# Shaping a minibinder for ribosomal protein uL22

The target is uL22, a protein of the large ribosomal subunit. Its binding site is a mostly helical surface, with a hydrophobic patch bordered by polar and positively charged side chains. A 74-residue minibinder meets it through its second and third helices. Every structure and binding effect here comes from computational prediction rather than measurement.

Target sequence: MIQKNKNFATAKAKSIRVSPRKLNLVASFIRNMKVSEALVQLTFSPKRIAKIVKDCLQSAIANAENNLGLDIDRLIITKATVGKSVVMKRIMPRAKGRATRINKFFSNLYITVTEKEDN

Starting binder: SKEDERLFKIFKEIERILKTIDKKGPPAQLRLVLEIVNLADDAEEAGTPMAKAIIKTLLKFEKVLRKINDKRQQ

Folding the sequences together gives this model.
Amino acid sequence: MIQKNKNFATAKAKSIRVSPRKLNLVASFIRNMKVSEALVQLTFSPKRIAKIVKDCLQSAIANAENNLGLDIDRLIITKATVGKSVVMKRIMPRAKGRATRINKFFSNLYITVTEKEDN
Amino acid sequence: SKEDERLFKIFKEIERILKTIDKKGPPAQLRLVLEIVNLADDAEEAGTPMAKAIIKTLLKFEKVLRKINDKRQQ
Repeated sequence: MIQKNKNFATAKAKSIRVSPRKLNLVASFIRNMKVSEALVQLTFSPKRIAKIVKDCLQSAIANAENNLGLDIDRLIITKATVGKSVVMKRIMPRAKGRATRINKFFSNLYITVTEKEDN
Repeated sequence: SKEDERLFKIFKEIERILKTIDKKGPPAQLRLVLEIVNLADDAEEAGTPMAKAIIKTLLKFEKVLRKINDKRQQ
């Protein structure tokens, strides 16, 4: 019998091609939701950002289930935070008559799911 | 212009969502936030001064959305 000594699991998604502010809006609204409820909304949304957040959440769930044996039905999203990653600055001189500067914002997403034992 | 008309419609849709989102339950609130972010992405791709204004307005509404989220989590 494997004994667990923690009731939470974390996942990180790096180099997300979405600005930190937009990603944080979504992250803040999944905080303290049951994992099942958040997954439903993220799955049924056809939006690009929903898939990104869903994939990170599923990684955290997999860590909780596979590594710690936590009960998925009891998982709540207790932490959802966004970090600023790199900004990639590029100049596109290829288009004749056009030279543009491109700023590409990248973000990191951190999701923690916790098994709640309250009745 | 045609671009400006599209951006104005995006702004009006974001405004409409923000007026009603506090009356929705948590799953619907998340769905509406996902819609707001997608509308902001569409506006940002235009790259015009009006598109930048829409994004700045969305970021100002971040405080409103945070207050709604804080009430939901209590």

Each design modifies the parent sequence, meaning the best binder up to that point, and is compared with it.

## Design 1: L30N

Binder L30, in helix 2, rests against target F29, I30, M33 and Q41. Determine whether the L30N variant retains, exceeds, or falls short of the predicted binding of the parent sequence.

Result: It falls far short, and no reliable bound arrangement emerges. Asparagine probably matches neither the shape nor the nonpolar character of the space that leucine fills.

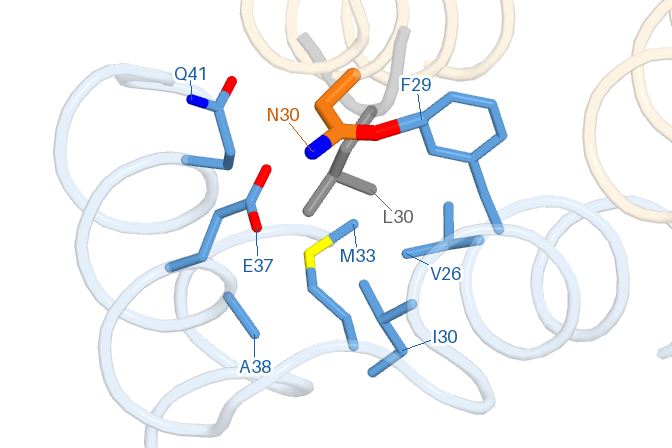
L30N near target F29, I30, M33 and Q41, with the old side chain gray, the new one orange and target residues blue. Here and below, any dashes link polar atoms that lie close in one sampled model; the discussion ignores those that don't recur across predictions.

## Design 2: E44L and L65R

Binder E44, in helix 2, forms a salt bridge with target K22, while L65, in helix 3, touches target F29. Is predicted complex formation favoured or disfavoured by E44L with L65R?

Result: Strongly disfavoured, leaving the binder's placement uncertain. Putting a charge against the hydrophobic patch at F29 may be costly, but the two replacements cannot be judged separately.

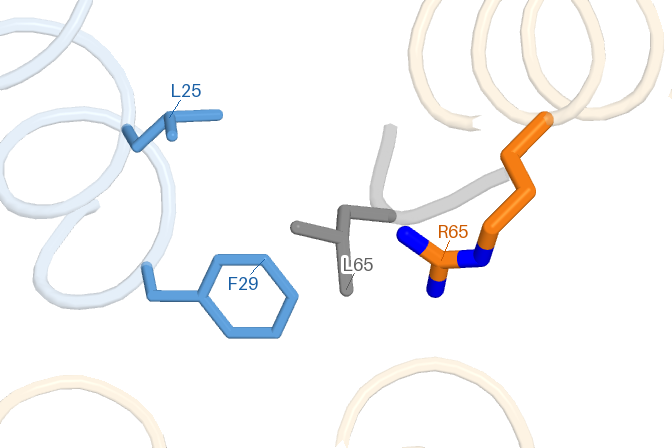
L65R, overlaid on the parent's pose, beside target L25 and F29.

## Design 3: R72Y

Binder R72, in helix 3, hydrogen-bonds to the backbone of target F29 and R31. What is the predicted binding outcome of R72Y?

Result: A reduction, with no dependable model of the complex. A rigid tyrosine probably cannot reproduce the backbone bonds available to arginine, which is flexible and has several donors.

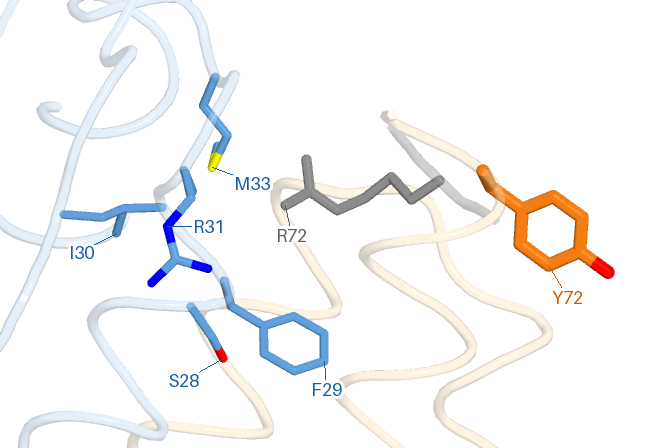
R72Y near target S28, F29 and R31.

## Design 4: N38D

Binder N38, in helix 2, lies against target K47. How is N38D expected to affect recognition of the target?

Result: Predicted recognition looks essentially the same. D38 keeps the K47 contact and adds a salt bridge to it, while binder R72 settles against target F29. The cost of stripping water from the charges may offset their attraction. The replacement is not kept.

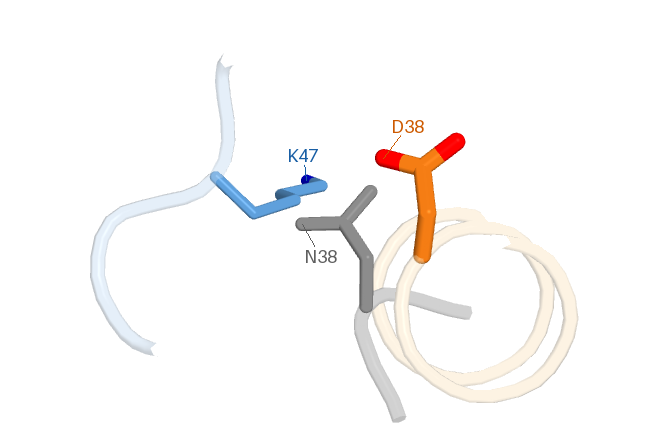
N38D beside target K47.

## Design 5: L30I

L30I substitutes an isomer for the binder leucine that touches target F29, I30, M33 and Q41. Does this variant retain, exceed, or fall short of the parent sequence's modelled binding?

Result: It falls short, and its contacts cannot be assigned with confidence. Isoleucine branches closer to the backbone, so shape seems to matter as well as hydrophobicity. The loss is milder than with polar asparagine.

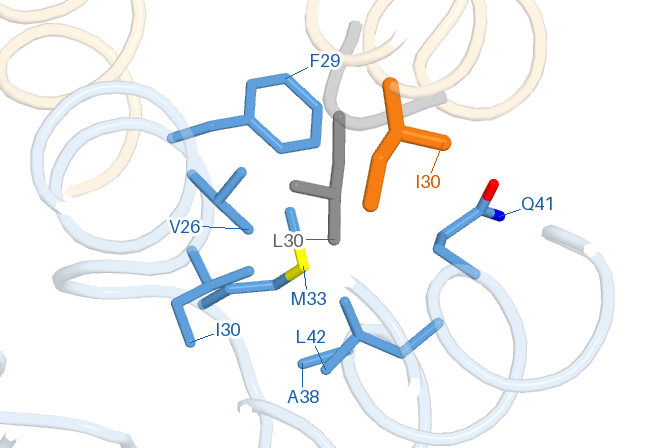
L30I among target F29, I30, M33 and Q41.

## Design 6: E62N and Q73E

In binder helix 3, E62 touches target L25, and Q73 lies against target N32 and hydrogen-bonds to it. Do E62N and Q73E together favour or disfavour computed complex formation?

Result: Neither; formation is about the same. N62 has no lasting contact, and E73 only grazes target R31 and N32. The original contacts therefore seem dispensable in this setting, and the parent sequence stays unchanged.

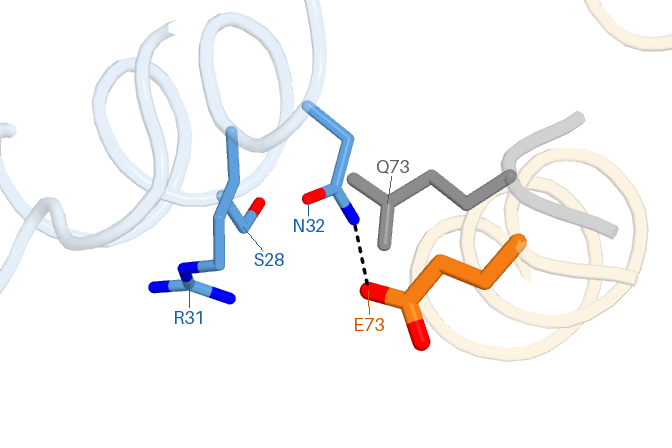
Q73E near target S28, R31 and N32.

## Design 7: P27D

Binder P27, near the start of helix 2, leans on target Q41. What does P27D do to predicted binding?

Result: It causes a large reduction, and the binder cannot be placed reliably. In this sequence, proline's rigidity may help position the helix, although the contacts alone do not explain so large a loss.

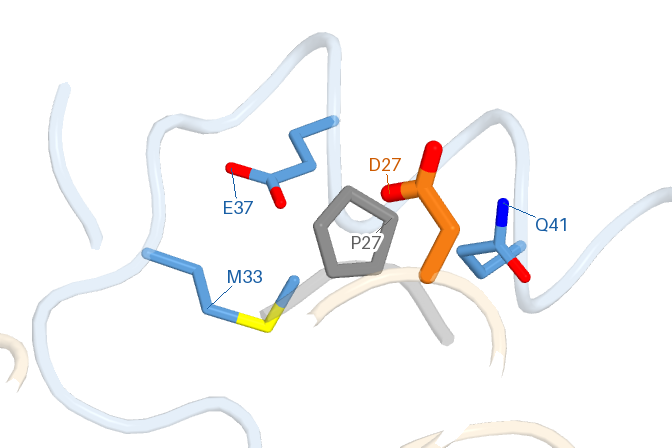
P27D near target M33, E37 and Q41.

## Design 8: L34K and E35G

In binder helix 2, L34 nestles among target V26, L42 and A50, and E35 forms a salt bridge with target K47. What effect do L34K and E35G have on modelled recognition?

Result: Recognition suffers greatly, with no trustworthy bound structure. Lysine would bring charge into a nonpolar pocket, while glycine removes the salt bridge and tends to loosen helices. Either or both could be responsible.

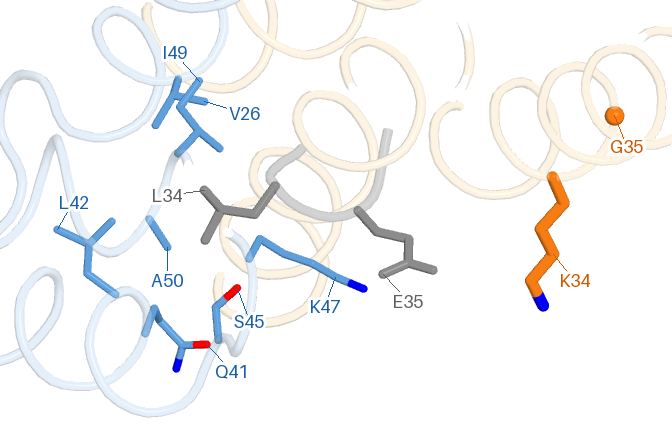
L34K and E35G, overlaid on the parent's pose, near target V26, L42, K47 and A50.

## Design 9: N69M

Binder N69, in helix 3, hydrogen-bonds to the backbone of target S28 and touches F29. Determine whether N69M retains, exceeds, or falls short of the parent sequence's predicted binding.

Result: It roughly retains it. M69 lies against target S28 and F29, while binder Q73 loses its packing with target N32. Flexible nonpolar contact may compensate for the missing hydrogen bond. The replacement is not adopted.

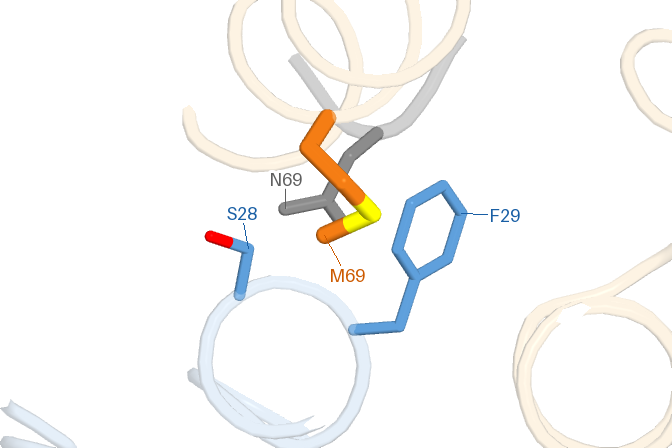
N69M beside target S28 and F29.

## Design 10: N69Q

N69Q lengthens the binder amide side chain that meets target S28 and F29. Is complex formation predicted to be favoured or disfavoured?

Result: Neither; it is essentially unaffected. Q69 keeps the bond to the S28 backbone but gives up F29, and binder Q73 again loses its packing with target N32. Either the hydrogen bond or suitable packing may suffice here. The starting binder remains the parent sequence.

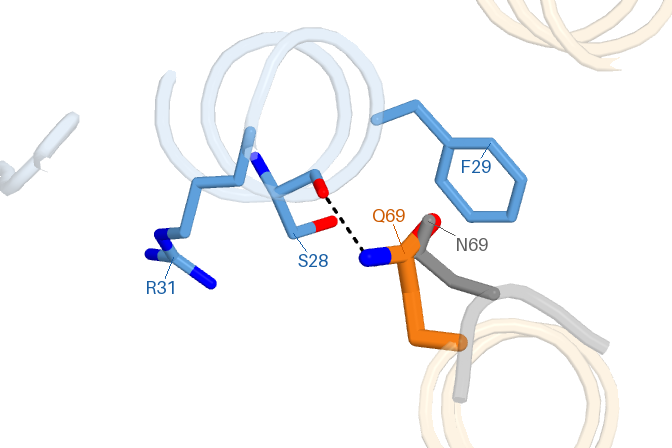
N69Q near target S28, F29 and R31.

## Design 11: R66Y

Binder R66, in helix 3, makes no consistent contact with the target. What is the computed binding outcome of R66Y?

Result: An improvement. Y66 hydrogen-bonds to target N24 and rests against L25 and S28, and binder L65 also reaches L25. Tyrosine probably suits this border because its ring covers nonpolar surface while its hydroxyl can meet a polar partner. R66Y joins the parent sequence.

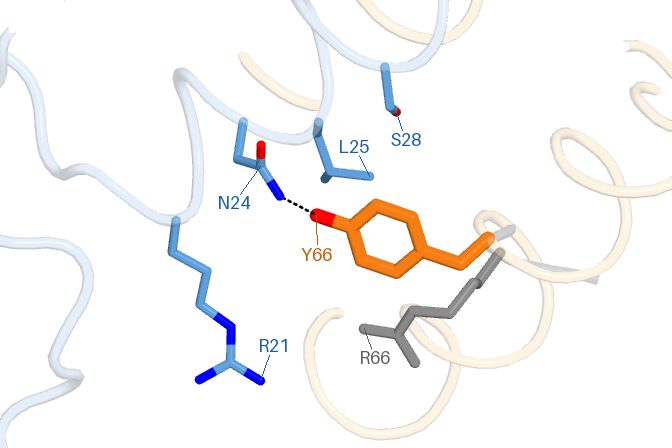
R66Y, with the old binder overlaid on the new pose, near target N24, L25 and S28.

## Design 12: E44R

Binder E44 forms a salt bridge with target K22. How does reversing its charge with E44R affect predicted recognition?

Result: Recognition improves greatly, although R44 sits near the like charges of target R21 and K22. Binder P26 gains contact with target M33, and binder L34 with target Q41 and S45. Binder L30, L59 and L65 lose contact with target F29, R21 and L25, respectively. The binder may settle into a better overall fit, but the local contacts do not explain the gain. E44R is carried forward.

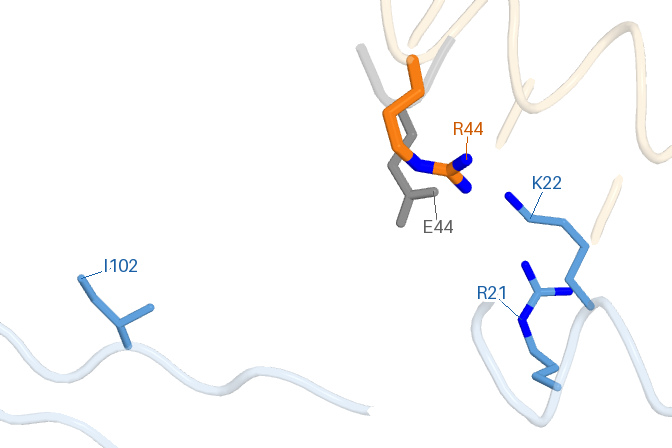
E44R near target R21, K22 and I102.

## Design 13: N69Y and R72M

Binder N69 still bonds to the target S28 backbone and touches F29, while binder R72 now only brushes S28, F29 and R31. Does N69Y with R72M retain, exceed, or fall short of the parent sequence's expected binding?

Result: It falls far short, without a credible bound arrangement. Tyrosine may crowd the surface, and methionine lacks arginine's hydrogen-bond donors, but neither effect is isolated.

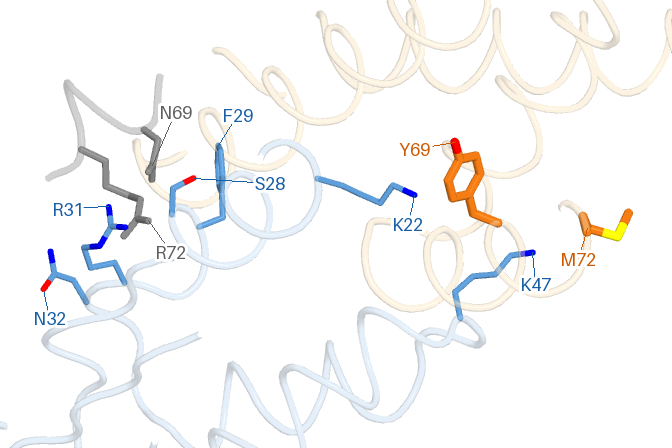
N69Y and R72M, overlaid on the parent's pose, with target S28, F29, R31 and N32.

## Design 14: N69L

N69L replaces the binder amide at target S28 and F29 with a branched nonpolar group. Does it favour or disfavour modelled complex formation?

Result: Formation is strongly disfavoured. L69 finds no stable partner. Binder P26 loses target M33, and binder N38 and Q73 lose their hydrogen bonds to target S45 and the S28 backbone, respectively. Leucine may be unable either to bond like glutamine or to adapt like methionine, though those were tested in an earlier parent sequence.

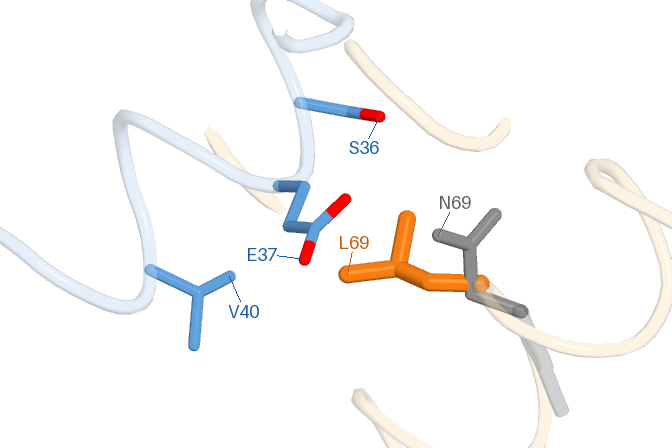
N69L, with the old binder overlaid on the new pose, shown with target S36, E37 and V40.

## Design 15: N38I and E62L

Binder N38 now hydrogen-bonds to target S45 and touches K47. Binder E62 forms a salt bridge with target R21 and touches L25. What is the predicted binding outcome of N38I with E62L?

Result: A large reduction, with the binding geometry unresolved. Both positions accepted polar replacements earlier, so nonpolar groups may suit this charged rim poorly. The share of each replacement is unknown.

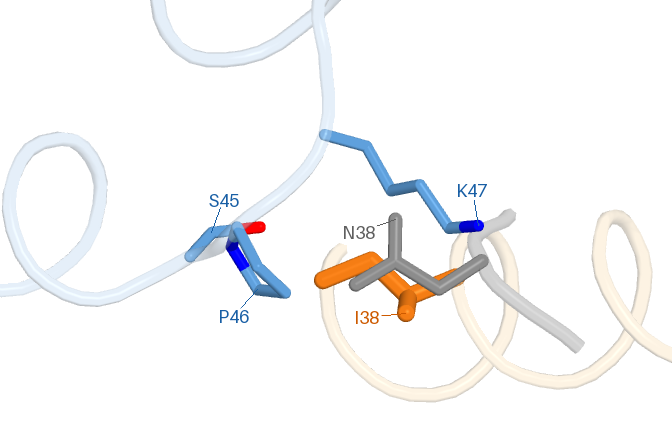
N38I, overlaid on the parent's pose, near target S45, P46 and K47.

## Design 16: P27D and A40E

Binder P27 now touches target M33, E37 and Q41, while binder A40, further along helix 2, has no regular partner. How do P27D and A40E together affect computed recognition?

Result: Recognition improves, and both replacements are kept. D27 still touches Q41, and E40 forms a salt bridge with target R21 and lies against K22. Binder L59 regains R21, while binder Q73 loses its bond to the target S28 backbone. The new salt bridge plausibly helps, but A40E is never tested alone. P27D fared badly in the starting binder, so its effect may depend on the surrounding sequence.

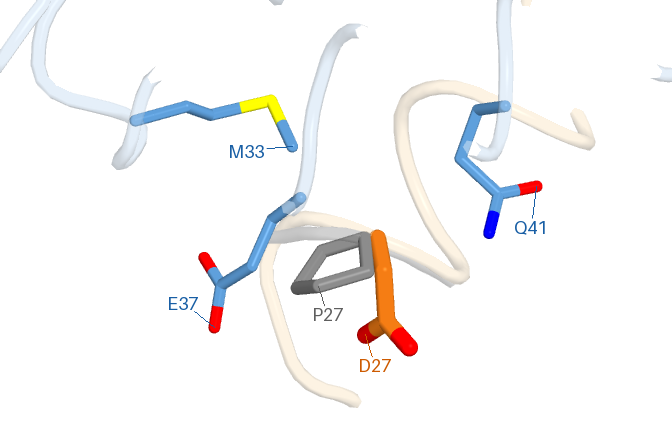
P27D beside target M33, E37 and Q41.

## The resulting binder

Design 16 is the best overall. It carries P27D, A40E, E44R and R66Y, and its predicted binding is far better than that of the starting binder, with a confidently modelled interface.

Final sequence: SKEDERLFKIFKEIERILKTIDKKGPDAQLRLVLEIVNLEDDAREAGTPMAKAIIKTLLKFEKVLYKINDKRQQ

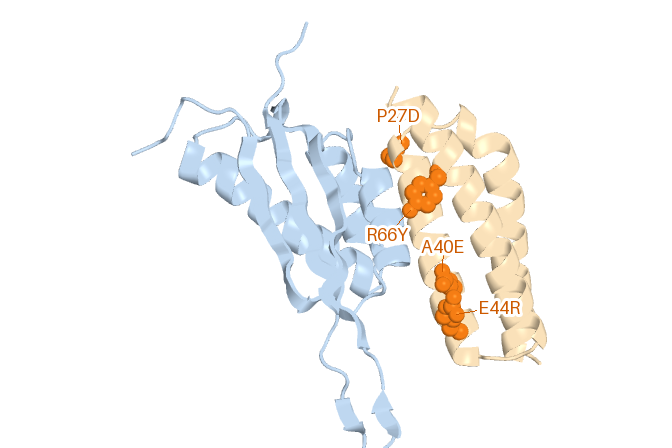
The whole final complex, with the target pale blue, the binder pale orange and side chains that differ from the start as orange spheres.

## What uL22 wants from a binder

The predictions favour a nonpolar centre, with binder L30, V33, L34, V37 and L65 covering the patch around target L25, V26, F29, I30, L42 and I49. At position 30, leucine is preferred even to its isomer.

Beside that centre, they favour side chains that can both pack and hydrogen-bond: binder Y66 at target N24 and L25, and binder N69 and R72 along the target backbone at S28 and F29. At the basic rim, binder E40 and E62 pair with target R21, D41 with target K22, and D42 with target K47. Charge matching alone is an incomplete guide, however, since a new salt bridge at binder position 38 brings no clear gain and arginine far outperforms glutamate at 44.

The predictions argue against asparagine at binder position 30, leucine at 69 and tyrosine at 72. Paired replacements also suggest avoiding charge at 34 and 65, glycine at 35, and nonpolar groups at 38 and 62. Aspartate at 27 is supported only alongside the other retained replacements.